Nanobody recognition of a MarR-type protein

A lysine stood out at the rim of the binding site, a positive charge beside a cluster of aromatic and aliphatic side chains. It belonged to the target, an HTH marR-type domain-containing protein from Actinomycetes, which offered a largely helical surface to a nanobody binder.

Target sequence: MSPQEELAEDFAQHYVRLGMTTTAARVLGHLLVEPSGRADAPSLAAALGVAKSSMSVALATLETLGLVVRSRPPRERRDSYALGDDAFEKAFASKLPALSSFAALADRGLELAEPDSSSAQRLERMRAFYAFMLREFPKLLDQWQRESVGGQT

Starting nanobody: QVQLVETGGGLVQAGGSLRLSCAASGNTSGIFILGWYRQAPGKQRELVAAITDDGRAFYADSVQGRFTISRDNAKNAVYLQMNSLTPEDTAVYFCNAELDNGLNLFGMEQYWGQGTQVTVSS

Folding the sequences together gives this model.
């Protein structure tokens, strides 16, 4: 197995541990190491040894998660898939509602907790952390966008 | 938590038709792919057909042109119309839902039904 293929599998294993399905994770790993940064579904299926229909499902999953972008250049008969330019930023931003949900749970917990209890102290810390993250995380993503465009050109 | 319940399996003669149905219940927000898999005795489970929430359908080569998947987003249901059945289609058919659970950065969850037997006699 080439060093490039080993790296792709190492990425895939990390993504699987983060909750991705195996095929989606292997697609991401492949695209990360592919020199062109893009591939069509038949090429991906052949490279990864995966049935065509299973590849189509994995690509649809990744597209829905904002991690790959599908395009069809005017003179091409097949869709091409690549990592989106801001795929990881979009993936992080898509989780902001979950942060809000945990903040709301902490608020509910504080309404029920005994004042000055250990439970109340932990819930207050949780609420403060998620409030901080909800406030600052969008700013960090915006700062990154400005730095990556300005600093990399 | 999502529960999937399949119906419509049974015994049918070769050349016949069956329609499978699967209803999703529970916390169904975020389901973006619904699908059907099958497993014959001694074989690995394989994808039969899948459909996204915006209606894109994918089929295994072995069923292309004979099977049709559809979904009703209002009912959180998925259907598989199976025509021109052959003995090779004999298997347990499982409903599958894939969703973004929203709890981790790259997380996706899959849920499975208990399966419904389809038997095609010659």
């Amino acid at each position: 197995m080439s060093p490039q293929e080993e790296l792709a599998e190492d990425f895939a294993q990390h993504y699987v541990r983060l909750g991705m399905t195996t095929t989606a994770a292997r697609v991401l790993g492949h695209l990360l190491v592919e020199p062109s940064g893009r591939a069509d579904a038949p090429s991906l299926a052949a490279a990864l040894g995966v049935a065509k229909s299973s590849m189509s499902v994995a690509l649809a999953t990744l597209e829905t998660l904002g991690l790959v972008v599908r395009s069809r250049p005017p003179r091409e008969r097949r869709d091409s898939y690549a990592l989106g330019d801001d795929a990881f930023e979009k993936a992080f931003a898509s989780k902001l509602p979950a942060l809000s949900s945990f903040a709301a749970l902490a608020d509910r917990g504080l309404e029920l907790a005994e004042p000055d209890s250990s439970s109340a102290q932990r819930l207050e810390r949780m609420r403060a952390f998620y409030a901080f993250m909800l406030r600052e995380f969008p700013k960090l993503l915006d700062q990154w966008q400005r730095e990556s465009v300005g600093g990399q050109t | 938590q999502v529960q999937l319940v399949e119906t419509g399996g049974g015994l049918v003669q070769a050349g016949g038709s069956l329609r499978l149905s699967c209803a999703a219940s529970g916390n169904t927000s975020g389901i973006f792919i619904l699908g059907w898999y099958r497993q014959a005795p001694g074989k690995q489970r394989e994808l039969v057909a899948a459909i996204t929430d915006d209606g894109r359908a994918f089929y295994a080569d072995s069923v292309q042109g004979r099977f049709t998947i559809s979904r009703d987003n209002a009912k959180n249901a998925v259907y598989l119309q199976m025509n021109s059945l052959t003995p090779e289609d004999t298997a347990v058919y499982f409903c599958n839902a894939e969703l973004d659970n929203g709890l981790n950065l790259f997380g996706m969850e899959q849920y499975w039904g208990q399966g419904t037997q389809v038997t095609v006699s010659s």

Every structure and every change in binding described here was computed, and none was measured. Each mutant was built on, and compared with, the best design so far, called the reference. The starting nanobody was the first reference.

The substitution F32L shortened a CDR1 residue whose ring lay against target T61 and T64. Predicted binding was weaker, and phenylalanine stayed. The leucine touched target L65 instead, and binder E98 lost its hydrogen bond to target T61. The broad ring probably covered this helix in a way that also supported the neighbouring polar contact.

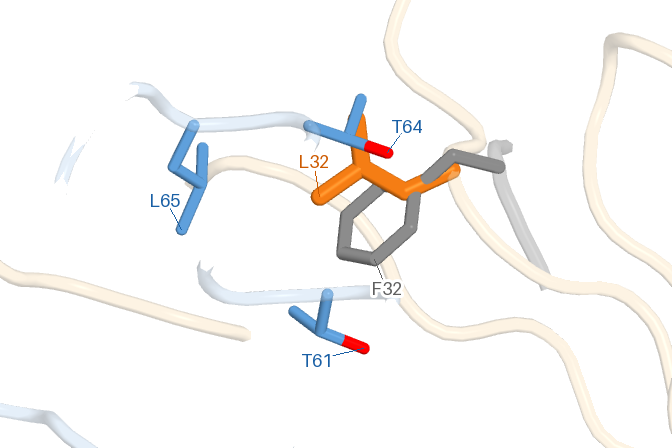
F32L near target T61, T64 and L65, with the old side chain in gray, the new one in orange and target residues in blue. Here and below, any dashes link polar atoms that lie close in one sampled model; only those that persist from model to model count as bonds in the text.

E98D+M108G altered CDR3. Binder E98 had hydrogen-bonded to target T61, while M108 had made a backbone hydrogen bond with target G19 and rested against M20, T21, T61 and L65. The pair was expected to hurt and was dropped. D98 only grazed T61, and G108 only grazed L65, although binder I33 gained contact with target A60. Aspartate was probably too short for the hydrogen bond, and glycine had no side chain to pack, but the two effects were not separated.

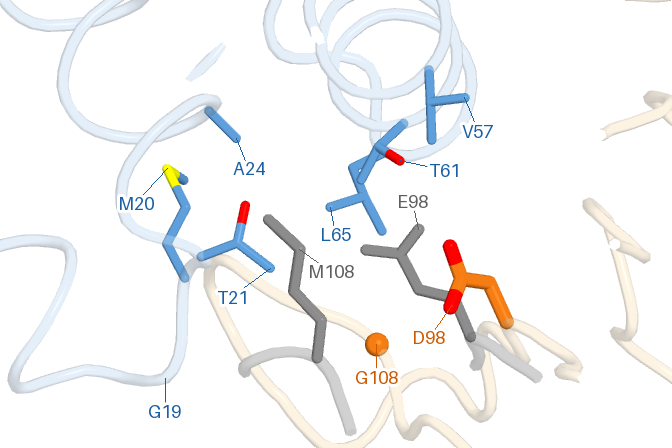
E98D+M108G with target G19, M20, T21, T61 and L65.

I33P replaced a CDR1 residue that brushed target V57, A60 and T61. Computed binding went down, so isoleucine remained. Proline still skimmed V57 and T61, and binder R56 and L105 gained contact with target R70 and L18, respectively. However, binder F32 came away from target T61, and M108 from target M20. Proline restricts the backbone and lacks an amide hydrogen, so it may have disturbed the seating of other residues.

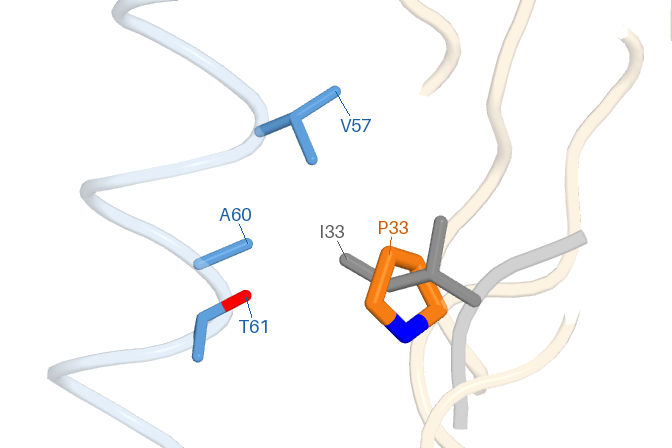
I33P beside target V57, A60 and T61.

R56K+F58W+L105V+G107N spanned two loops. In CDR2, R56 had formed a salt bridge with target E63, close to the like charge of R70, and F58 had covered target S56 and A60. In CDR3, L105 had met target A91 and F92, and G107 had lightly touched target L18 and G19. This mutant was expected to be a far weaker binder and was discarded. It could not be placed reliably on the target, so no contacts explained the loss.

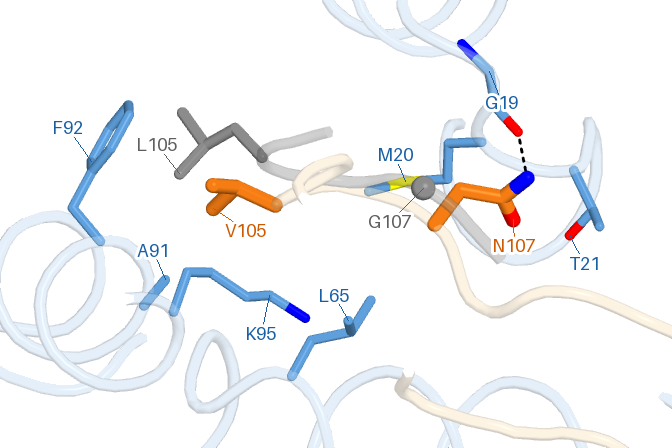
L105V and G107N with target G19, M20, A91, F92 and K95.

L105P changed only the CDR3 leucine that leaned on target A91 and F92. Predicted binding was improved, and the mutant became the reference. Proline kept those partners and added target K95, the lysine at the rim. Binder L103 also reached target A98, and N104 formed a hydrogen bond to the backbone of target L18. The proline ring may have held the loop in a shape suited to the site while still offering a nonpolar surface.

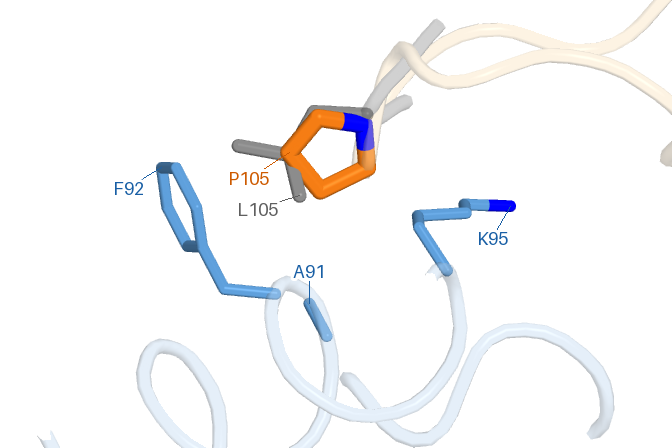
L105P with target A91, F92 and K95.

F32Y+P105R added a hydroxyl to the ring over target T61 and T64, and exchanged the proline adjoining target A91, F92 and K95. Predicted binding was reduced, and the reference stood. Y32 retained only T64, R105 lay against target S94, and the salt bridge from binder D100 to target K95 disappeared. A long cation probably fitted poorly on a nonpolar patch next to a lysine, though the tyrosine may have contributed.

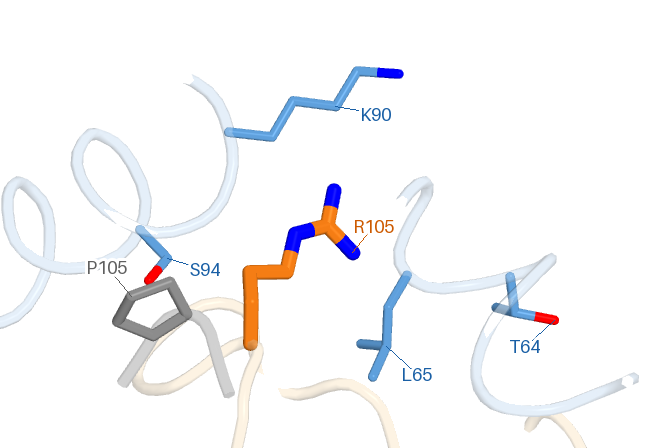
P105R with target T64, L65, K90 and S94, with the old binder laid onto the new pose.

F58L+Y59F+F106P+M108L again involved both CDR2 and CDR3. Binder F58 had lain across target S56, V57 and A60, and Y59 had just reached target S53. F106 had sat among target Y15, L18, M20, L67, F88 and F92, with M108 against target M20, T61 and L65. Computed binding went down sharply, and nothing was carried forward. The model gave no dependable arrangement of the complex. Removing the F106 ring from its hydrophobic pocket was a plausible cause, but one that this mutant could not establish.

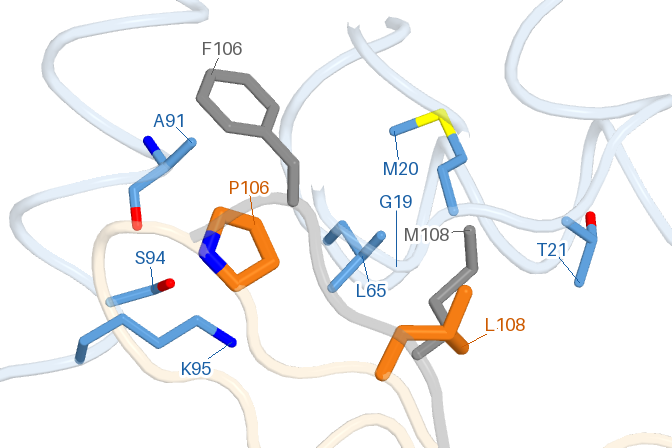
F106P and M108L with target G19, M20, T21, L65 and A91, with the mutant laid onto the earlier design's pose.

In D100A+F106H, the binder aspartate had touched target L65 and paired with K95, and the phenylalanine had filled the pocket. Predicted binding was much weaker, and both original residues stayed. A100 had no charge to offer K95 and scarcely met L65. H106 kept target Y15, L18 and F88 but lost M20, L67 and F92. The missing salt bridge and a smaller, more polar ring in oily surroundings could each have been costly.

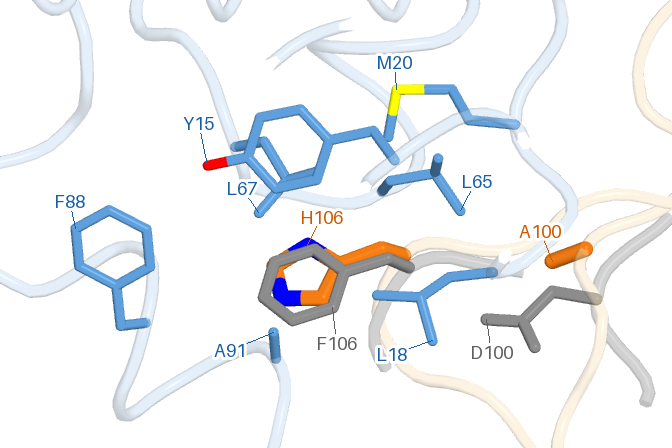
D100A+F106H with target Y15, L18, M20, L65, L67 and F88.

F58L+D100E+G102E+F106L exchanged the binder ring over target S56, V57 and A60, the aspartate paired with target K95, a glycine grazing target K95 and A98, and the ring in the pocket. The combination was expected to hurt greatly and was set aside. L58 lost A60, E100 made no salt bridge, and E102 found no lasting partner. Of the pocket residues, L106 touched only target L67. Leucine apparently could not fill the space as a flat ring did, although the other substitutions may have shared in the loss.

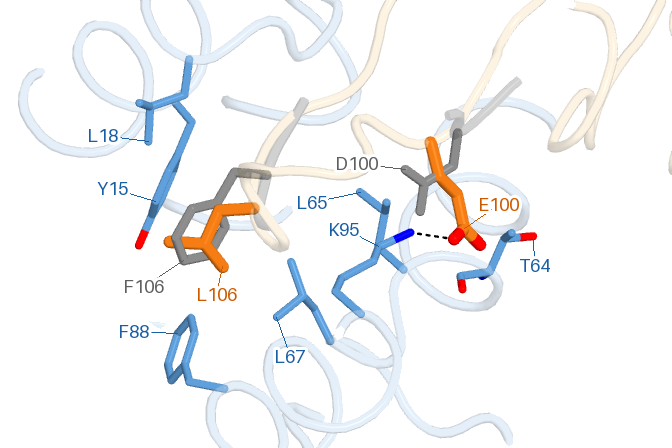
F106L and D100E with target Y15, L18, L65, L67, F88 and K95.

F106Y+M108V put a hydroxyl on the pocket ring and shortened the binder residue lying against target M20, T61 and L65. Computed binding went up, making this mutant the reference. Y106 kept the pocket contacts apart from target F88. V108 fitted against target T21 and L65 and restored the backbone hydrogen bond with G19 seen in the starting design. Beta-branched valine favors an extended backbone and may have steadied that bond, but neither substitution was tried alone.

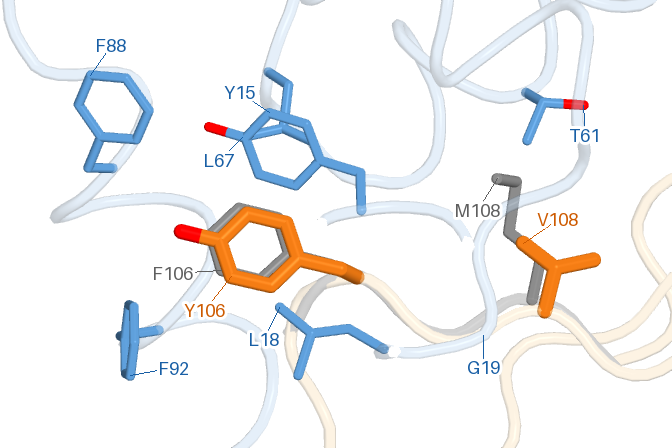
F106Y+M108V with target Y15, L18, G19, T61, L67, F88 and F92.

D53N neutralized a CDR2 residue that had no persistent contact with the target. Predicted binding was essentially unchanged, and aspartate was retained. The asparagine also had no regular partner, which suggested that this charge mattered little to the interface.

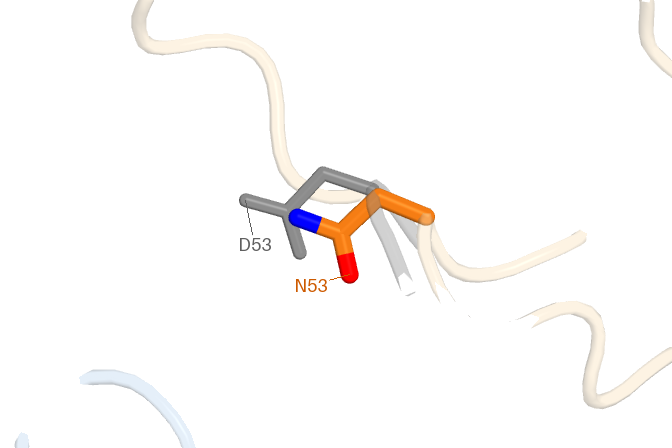
D53N, with no target residue near enough to be drawn.

F32A+F58E+D100E+G107T involved all three CDRs. The two binder rings had lined the target helix running from S56 to T64, D100 had paired with target K95, and G107 had lightly touched target L18, G19, M20 and L65. Predicted binding was greatly reduced, and the reference was kept. A32 still met T64, and E58 hydrogen-bonded to S56 but gave up V57 and A60. E100 lay against T64 without a salt bridge. T107 pressed on G19, while binder V108 lost its backbone bond to that residue. The new hydrogen bond probably could not repay these scattered losses.

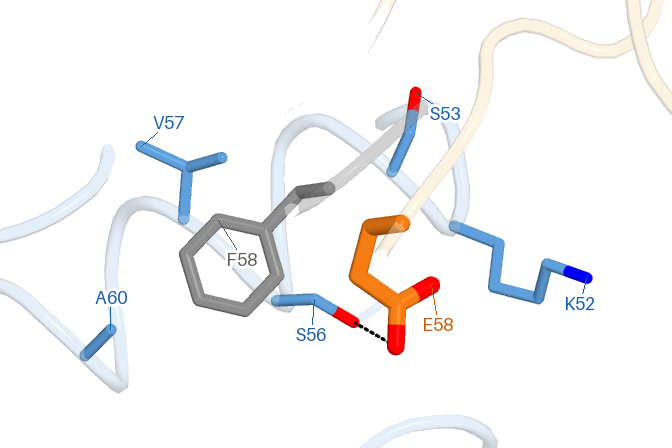
F58E with target K52, S53, S56, V57 and A60.

L103A trimmed a CDR3 leucine that had nestled against target L99, F102 and Y130. The substitution was expected to make little difference and was not adopted. Alanine made only a glancing contact with target K95. The contacts did not explain why losing this packing cost so little.

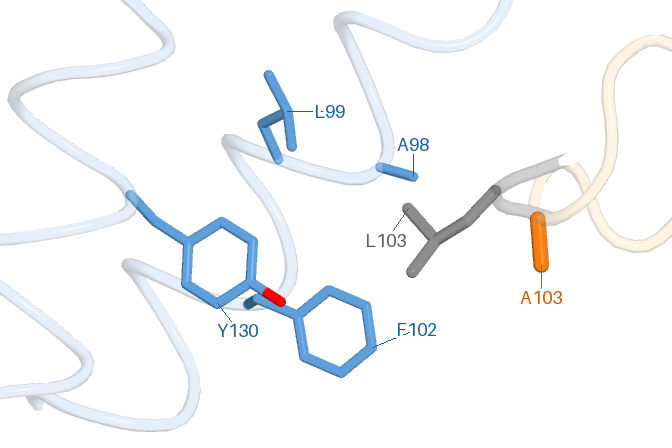
L103A with target A98, L99, F102 and Y130.

D100E+G102P+Y106F+G107A lay wholly in CDR3. Binder D100 had bridged to target K95, G102 had skimmed target K95 and A98, Y106 had occupied the pocket, and G107 had brushed target L18, G19, M20 and L65. The mutant was expected to be a stronger binder and became the reference. E100 kept the salt bridge and added target T64, while binder N101 gained a backbone hydrogen bond to K95. P102 touched as lightly as the glycine had, F106 recovered target F88, and A107 settled against G19. Replacing two glycines may have stiffened the loop in a useful shape, though no single substitution could be credited. E100 had missed K95 in earlier mutants, so its value seemed to depend on its surroundings.

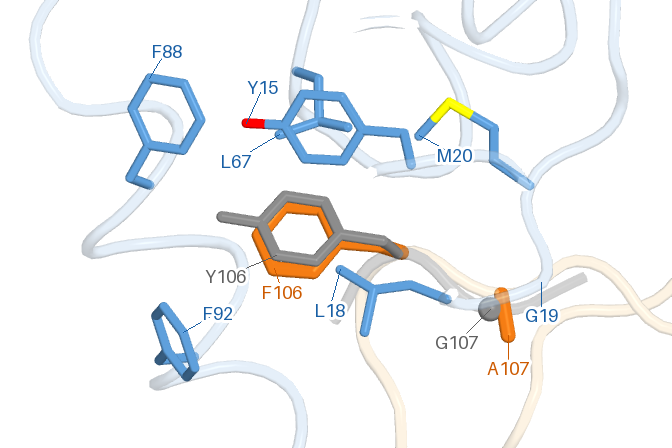
Y106F and G107A with target Y15, L18, G19, M20, L67, F88 and F92.

A57T enlarged a CDR2 residue that had no regular partner on the target. Computed binding stayed about level, and alanine was kept. Threonine likewise made no lasting contact, probably because this position lay outside the interface.

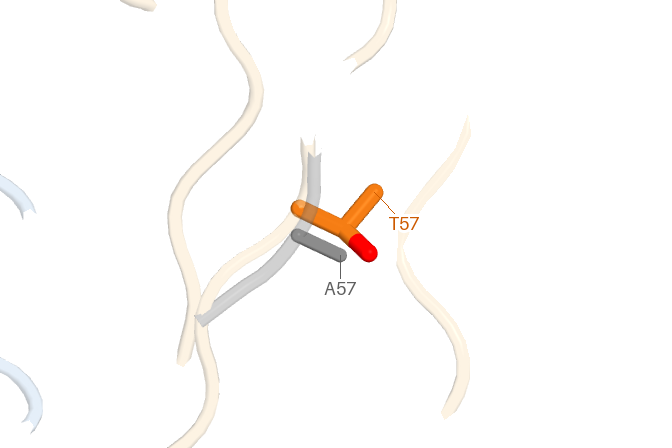
A57T, with no target residue within drawing range.

The best design overall carried D100E+G102P+L105P+G107A+M108V. Its predicted binding was far stronger than that of the starting nanobody, and its interface was modelled with confidence.

Final nanobody: QVQLVETGGGLVQAGGSLRLSCAASGNTSGIFILGWYRQAPGKQRELVAAITDDGRAFYADSVQGRFTISRDNAKNAVYLQMNSLTPEDTAVYFCNAELENPLNPFAVEQYWGQGTQVTVSS

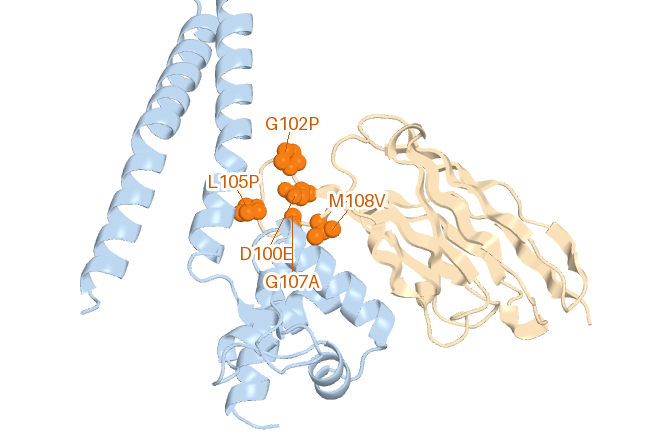
The whole final complex, with the target in pale blue, the binder in pale orange and side chains that differ from the start as orange spheres.

Against this target, the predictions favored a CDR3 that placed phenylalanine or tyrosine at binder position 106, in the pocket formed by target Y15, L18, M20, L67, F88 and F92. Around it they favored proline at 105, against target A91 and F92, and an acid at 100 that reached target K95. Valine at 108, bonded through its backbone to target G19, alanine at 107 and proline at 102 were supported only in combinations. Along the target helix from S56 to T64, the preferred designs kept binder F32 and F58 for packing, E98 for its hydrogen bond to target T61, and R56 opposite target E63. Binder positions 53, 57 and 103 tolerated the substitutions tried.

The predictions disfavored leucine at binder position 32 and proline at 33, each tried alone. They also disfavored combinations that put histidine, leucine or proline at 106, arginine at 105, alanine at 100, aspartate at 98 or glycine at 108, or that replaced the phenylalanine at 58.